The target is a STAS domain-containing protein from Planctomycetaceae, and the sequence used here may be just one domain of it. The site combines an exposed stretch of beta strands with the neighbouring loops, and the binder is a 113-residue nanobody.

Target sequence: MKTAQETFDVYQSGELCVIGFGDRDPLDISVPDCQDELNRLIEKTGGKALAVDMTGLKLIASGMLGLLASLNRDGVRVMLFNPSEDILEVLDITNLNQLISTHTVEV

Starting nanobody: DVQLVESGGGLVQPGGSLRLSCAASESIAGIFRMAWYRQGPGEQRELVAVILGPGPTFYADSVKGRFTISRDNAKNMVYLLMSNLRPEDTAVYYCNRINREPWGQGTQVTVSS

Numbering runs sequentially along each chain, without an antibody scheme. On the target, the site includes strand residues D9, V10, Y11, Q12, V18, D53 and F81, and loop residues S13, G22, D23, R24, T55, V105, E106 and V107.

All structures and binding changes here are computed, not measured, and each outcome reflects how a structure prediction model rates that variant's interface. Every candidate is made from the best design so far, called the incumbent, and compared with it.

## Candidate 1

Q: What does I98T/R100E, in CDR3 of the starting nanobody, do to binding?

A: Predicted affinity decreases sharply, and the model cannot place the nanobody reliably. In the starting design, I98 rests against target D9 and Y11, while R100 forms a salt bridge with target D23. Glutamate would put a negative charge beside that aspartate, a plausible penalty, but its effect cannot be separated from that of the smaller, polar threonine.

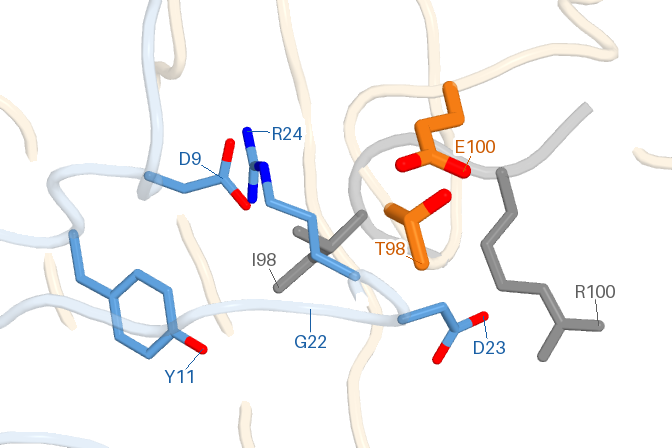
I98T/R100E laid onto the earlier pose near target D9, Y11 and D23, with old side chains gray, new ones orange and target residues blue. These views use one predicted model apiece and draw its polar contacts as dashes; only those that persist from model to model count as bonds in the text.

## Candidate 2

Q: How does the CDR1 mutation F32G compare?

A: Predicted affinity is essentially unchanged, so the starting design stays. F32 lies against target T55 and V105, whereas glycine only grazes target V107, which binder P54 no longer contacts. Removing a whole aromatic ring at no clear cost suggests that it contributes little here.

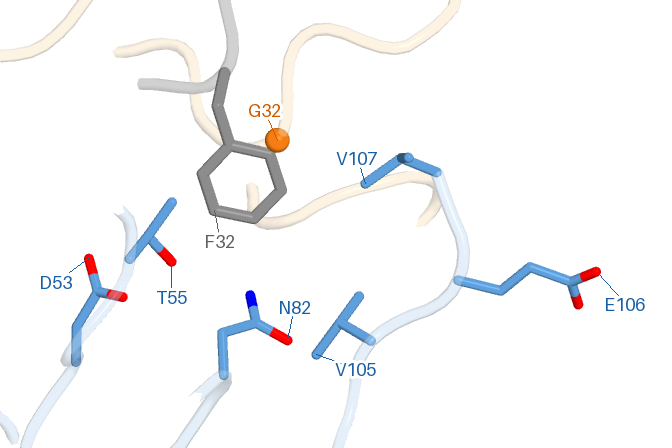
F32G with target T55, V105 and V107.

## Candidate 3

Q: What follows from P56L in CDR2?

A: It is expected to help, and it becomes the incumbent. Leucine keeps proline's contact with target V105. Binder R33 gains a hydrogen bond to target Y11, while binder P54 loses contact with target V107. A longer, more flexible hydrophobic residue may suit the valine better, or the loop may benefit from losing proline's backbone constraint.

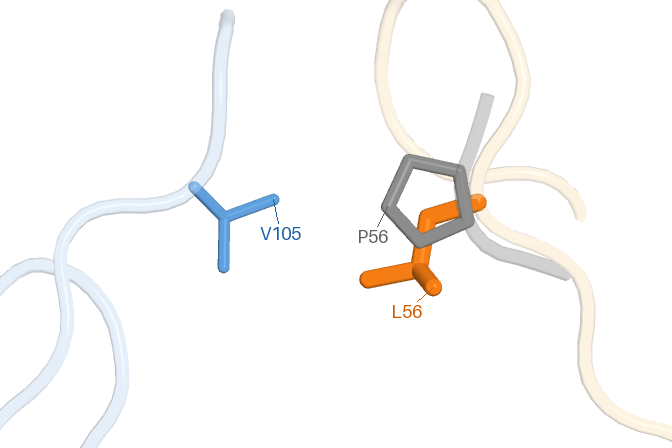
P56L beside target V105.

## Candidate 4

Q: With L56 in place, what is the effect of V50L in CDR2?

A: It is predicted to weaken binding greatly. Both valine and leucine touch target Y11, and the variant even adds contacts from binder L47 to target Y11 and from binder P54 to target V107. The contacts do not explain the loss, though the space beside the tyrosine may suit only a compact side chain.

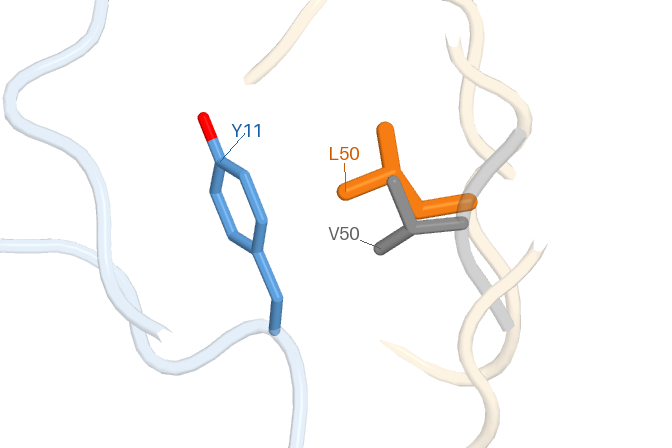
V50L beside target Y11.

## Candidate 5

Q: How does the CDR1 pair F32M/R33L fare?

A: It is expected to hurt badly, leaving no dependable model of the complex. In the incumbent, F32 touches target T55 and V107. R33 forms a salt bridge with target D53 and hydrogen bonds to target Y11 and the T55 backbone, none of which a leucine side chain can make. Since position 32 has already tolerated glycine, R33L is the likelier cause.

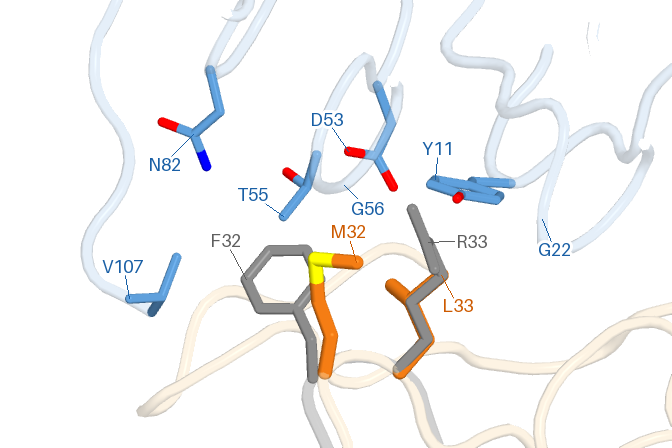
F32M/R33L laid onto the earlier pose near target Y11, D53, T55 and V107.

## Candidate 6

Q: What happens with I98G/N99R in CDR3?

A: Predicted affinity decreases steeply, and the binding position becomes uncertain. Glycine removes the side chain that meets target D9 and Y11, while a long, charged arginine replaces the asparagine that hydrogen bonds to target D9. This candidate cannot tell us whether one mutation or the combination is responsible.

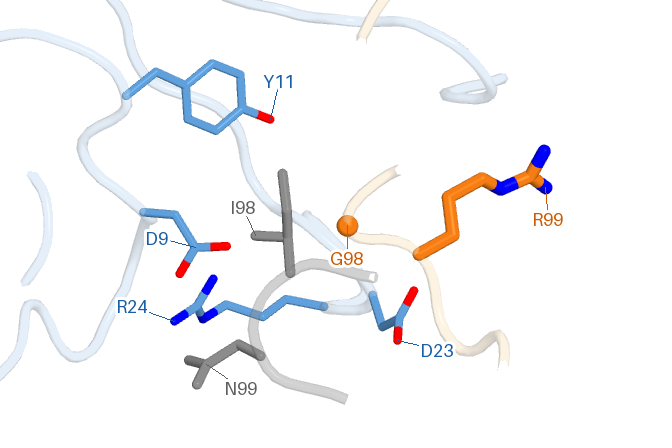
I98G/N99R with target D9, Y11, D23 and R24.

## Candidate 7

Q: What does L52D/Y59V do in CDR2?

A: The pair is expected to reduce affinity severely, with no trustworthy docking. L52 sits against target Y11, whereas Y59 only brushes target Y11 and Q12. Aspartate trades a hydrophobic contact for a negative charge near target D53, which makes it the more probable culprit, although neither mutation is tested alone.

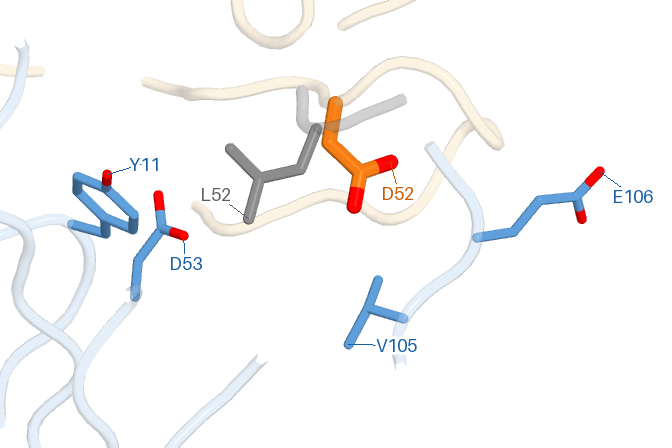
L52D laid onto the earlier pose near target Y11 and D53.

## Candidate 8

Q: What comes of combining V50Y in CDR2 with R100S in CDR3?

A: Together they are predicted to weaken binding markedly, and the model settles on no convincing complex. Tyrosine adds considerable bulk where V50 meets target Y11, and serine gives up the salt bridge from R100 to target D23. Crowding would fit the V50L result, but either mutation could contribute.

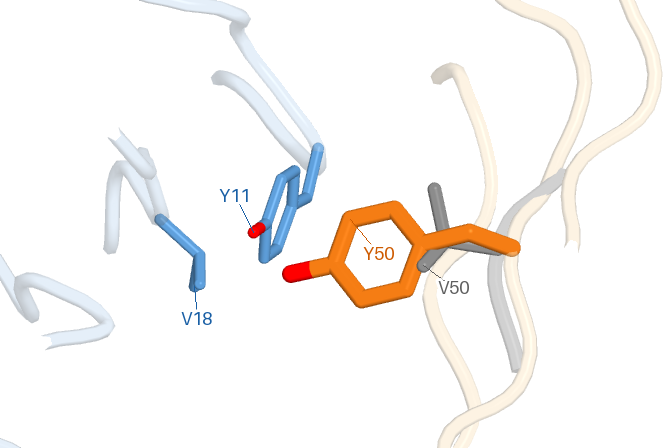
V50Y laid onto the earlier pose near target Y11 and V18.

## Candidate 9

Q: How does L52I/I98N, spanning CDR2 and CDR3, compare with the incumbent?

A: It is expected to hurt greatly, and the nanobody's placement is again unreliable. L52 and I98 both contact target Y11, and I98 also reaches target D9. Isoleucine moves a branch closer to the backbone, while asparagine brings in a polar amide. Altering two neighbours of the tyrosine at once may spoil the fit around it.

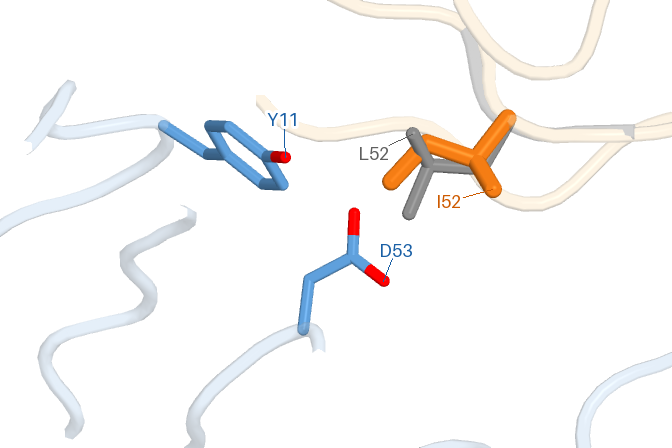
L52I laid onto the earlier pose near target Y11 and D53.

## Candidate 10

Q: What is the outcome of F58L in CDR2?

A: Predicted affinity decreases. Leucine reaches the same target residues as phenylalanine: Y11, Q12 and V18. Binder F32 gains contact with target F81, and binder R33 loses its hydrogen bond to target Y11. A broad, flat ring probably covers this strand surface better than a smaller aliphatic group does.

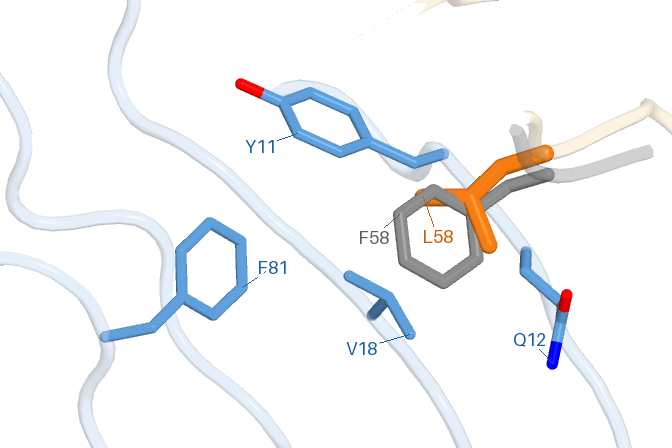
F58L with target Y11, Q12, V18 and F81.

## Candidate 11

Q: What does R33Y do on its own in CDR1?

A: It is expected to reduce affinity drastically, and no credible complex emerges. Tyrosine can donate a hydrogen bond, but it cannot replace arginine's salt bridge to target D53 and is unlikely to reach both target Y11 and the T55 backbone. This single mutation supports the inference that the site needs arginine's charge and reach.

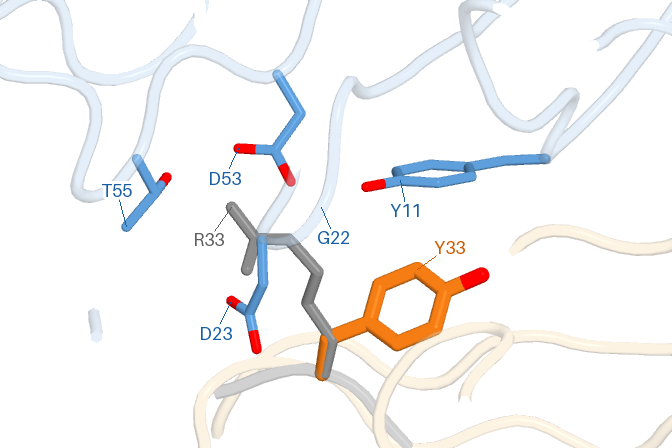
R33Y laid onto the earlier pose near target Y11, D23, D53 and T55.

## Candidate 12

Q: How does I98L in CDR3 affect binding?

A: It is expected to hurt. Leucine keeps isoleucine's contact with target Y11 but loses the one with target D9. New contacts from binder L47 to target Y11 and from binder P54 to target V107 do not compensate. The two side chains are the same size, so the difference presumably lies in how their shapes fit this loop.

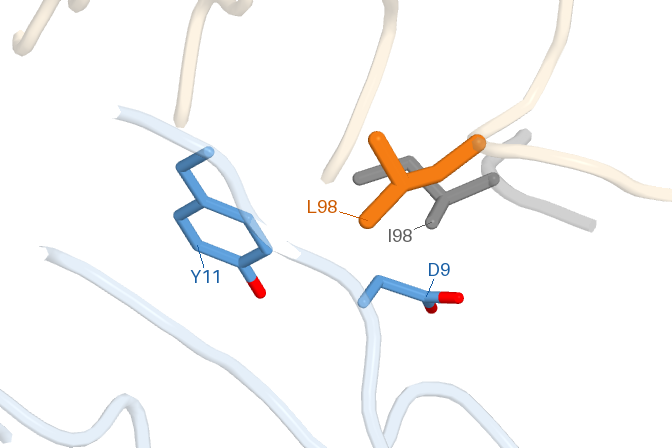
I98L with target D9 and Y11.

## Candidate 13

Q: What about N99H, one position further along CDR3?

A: It is predicted to strengthen binding and joins P56L in the incumbent. Asparagine hydrogen bonds to target D9, whereas histidine lies against target R24 and hydrogen bonds to it. Binder I98 gains contact with target G22 and a backbone-to-backbone hydrogen bond with target D23. Binder L47 also meets target Y11, though binder R33 loses its bond to that tyrosine. Histidine seems to seat CDR3 more closely along the target loop.

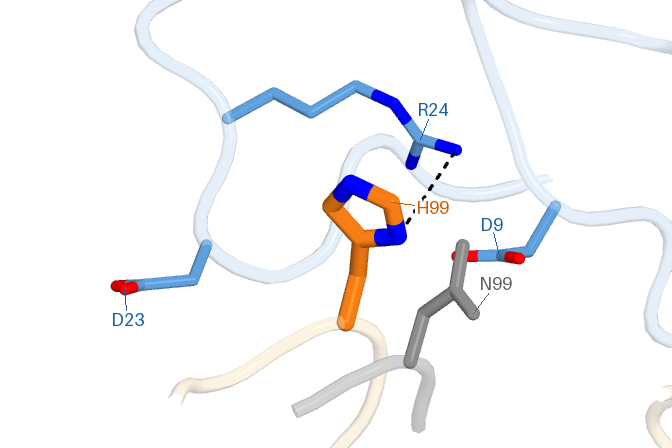
N99H with target D9, D23 and R24.

## Candidate 14

Q: What happens when the same CDR3 position changes again, through H99R?

A: This is expected to reduce affinity, so histidine stays. Arginine forms a salt bridge with target D9 but also brings its positive charge close to target R24. Binder I98 loses its contact with target G22 and its backbone bond to target D23. Repulsion and poorer loop seating plausibly outweigh the new ion pair.

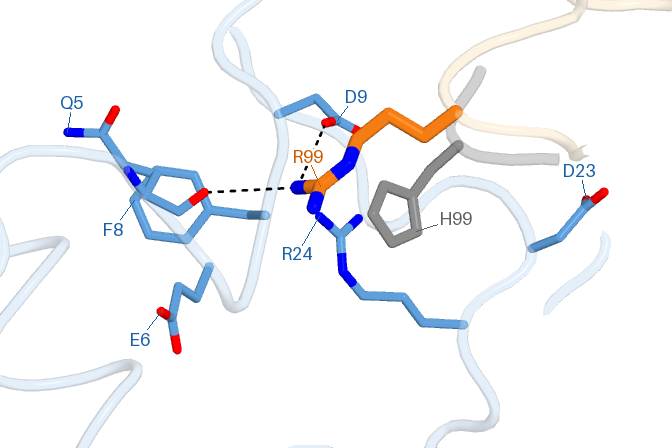
H99R with target D9, D23 and R24.

## Candidate 15

Q: What is the effect of P54R in CDR2 together with I98G in CDR3?

A: Predicted affinity increases, and both mutations enter the incumbent. Position 54 stays peripheral, with proline skimming target E106 and arginine skimming target V107. G98 gives up isoleucine's contacts with target D9, Y11 and G22 but keeps the backbone bond to target D23.

Binder R33 now touches target G22 and adds a salt bridge to target D23, while binder F32 reaches target E106. Glycine may make room for R33, though neither mutation is isolated. I98G also appears in candidate 6, so its effect probably depends on its partners, such as H99 here and R99 there.

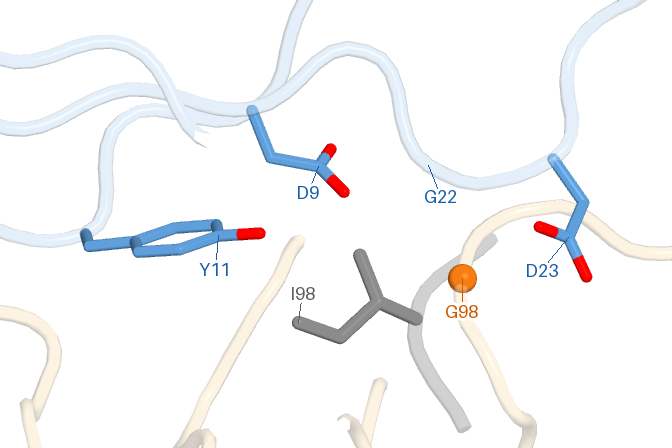
I98G with target D9, Y11, G22 and D23.

## Candidate 16

Q: How does F32D in CDR1 fare alongside R97S in CDR3?

A: The pair is predicted to weaken binding substantially. F32 now touches target T55, F81, V105, E106 and V107, and aspartate keeps only T55 and V107. S97 hydrogen bonds to target D23, which R97 hardly reaches, and binder R33 gains a bond to the target G22 backbone. However, binder L52 parts from target Y11 and binder F58 from target Q12. Both mutations make the nanobody more negative against an acidic site, a possible reason for the loss.

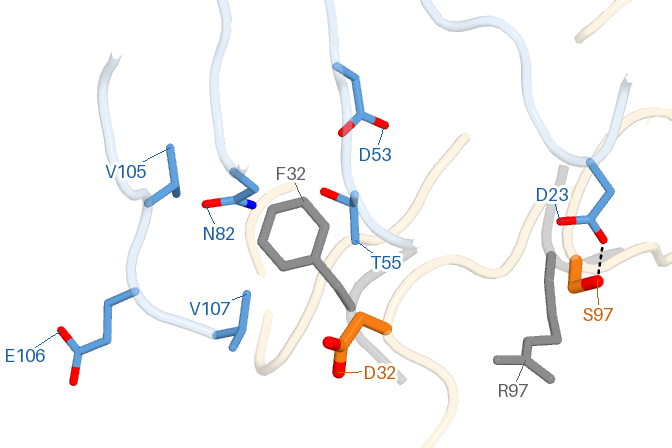
F32D/R97S with target D23, T55, V105, E106 and V107.

## Candidate 17

Q: What results from F32G in CDR1 with Y59G in CDR2?

A: The combination is expected to enhance affinity and becomes the incumbent. G32 sheds the ring's contacts and only brushes target T55 and V107, while position 59 remains at the fringe of target Y11 before and after. Binder R33 settles against target T55, binder L52 shifts from target Y11 to D53, and binder R54 forms a backbone-to-backbone hydrogen bond with target E106.

Removing bulk may let the loops sit closer. F32G alone is neutral in the starting design, so the gain could come from Y59G, the pairing or the changed background.

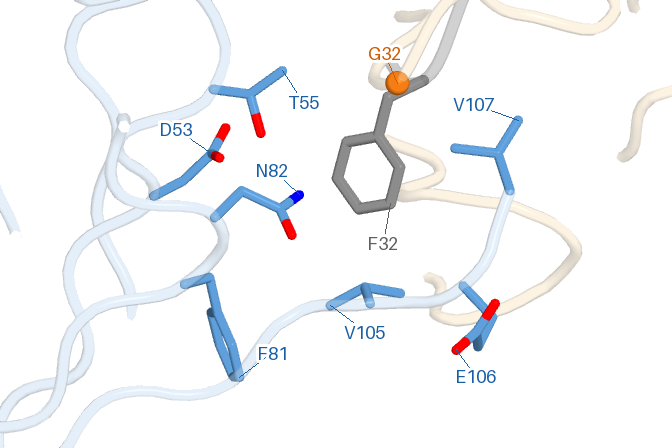
F32G with target T55, F81, V105, E106 and V107.

## Candidate 18

Q: What does L52H do in CDR2?

A: Predicted affinity decreases heavily, and the incumbent stands. Histidine keeps leucine's contacts with target D53 and F81, adds one with target Y11 and hydrogen bonds to target D53. Yet binder R54 loses its backbone bond to target E106, and binder L56 loses contact with target F81. The polar ring may displace the rest of CDR2, costing more than its own contacts provide.

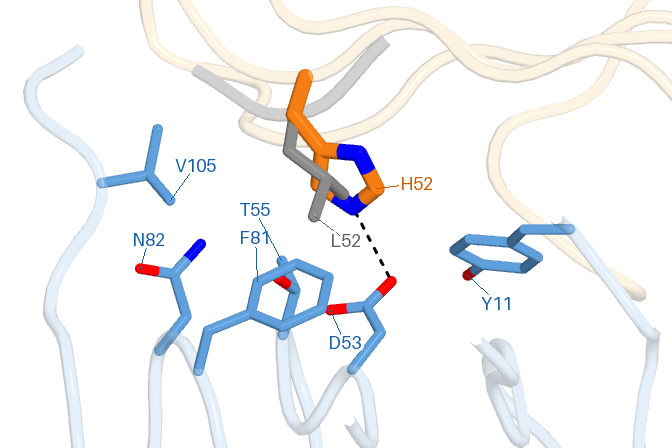
L52H with target Y11, D53 and F81.

## What the target wants

The best design is candidate 17, which carries F32G/P54R/P56L/Y59G/I98G/N99H. Its modelled interface is confident, and its predicted affinity is far higher than that of the starting nanobody.

Final nanobody: DVQLVESGGGLVQPGGSLRLSCAASESIAGIGRMAWYRQGPGEQRELVAVILGRGLTFGADSVKGRFTISRDNAKNMVYLLMSNLRPEDTAVYYCNRGHREPWGQGTQVTVSS

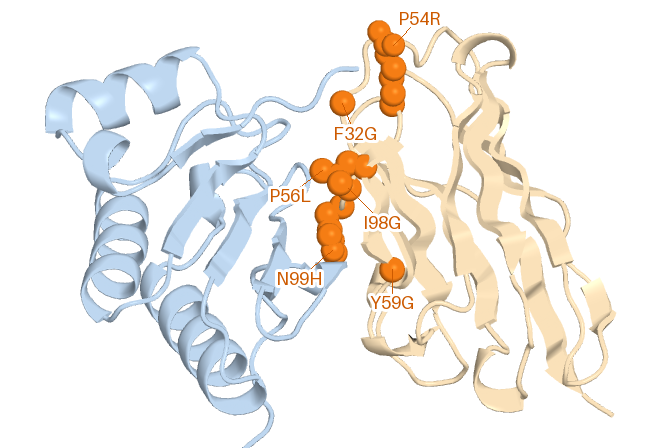
The whole final complex, with the target pale blue, the binder pale orange and side chains that differ from the start as orange spheres.

The predictions favor positive charge facing the target's aspartates. Binder R33 pairs with target D23 and D53 and bonds to the T55 backbone, and binder R100 also pairs with target D23. The evidence for R33 is firmer, since R100 is only changed alongside other mutations.

On the strands, they favor closely fitted hydrophobic side chains: compact V50 against target Y11, aromatic F58 across target Y11, Q12, V18 and F81, L52 by target D53 and F81, and L56 against target F81 and V105. Framework residues, never varied here, complete the surface, with Y37 bonding to target D9, L47 touching target D9 and Y11, and D61 bonding to target S13.

At binder position 99, histidine is preferred, and in the final model it hydrogen bonds to both target D9 and R24. Binder G98 and R54 bond through their backbones to target D23 and E106. Glycine is accommodated at binder positions 32, 59 and 98, although its benefit appears only in combinations.

The predictions argue against replacing R33, enlarging V50, trading F58 for leucine, putting a polar residue at 52 or placing arginine at 99 beside target R24. Acidic additions also look unfavorable, though each is tested with a second mutation. Above all, they favor side chains that let neighbouring residues keep their fit, since a new hydrogen bond or salt bridge can still come with lower predicted affinity.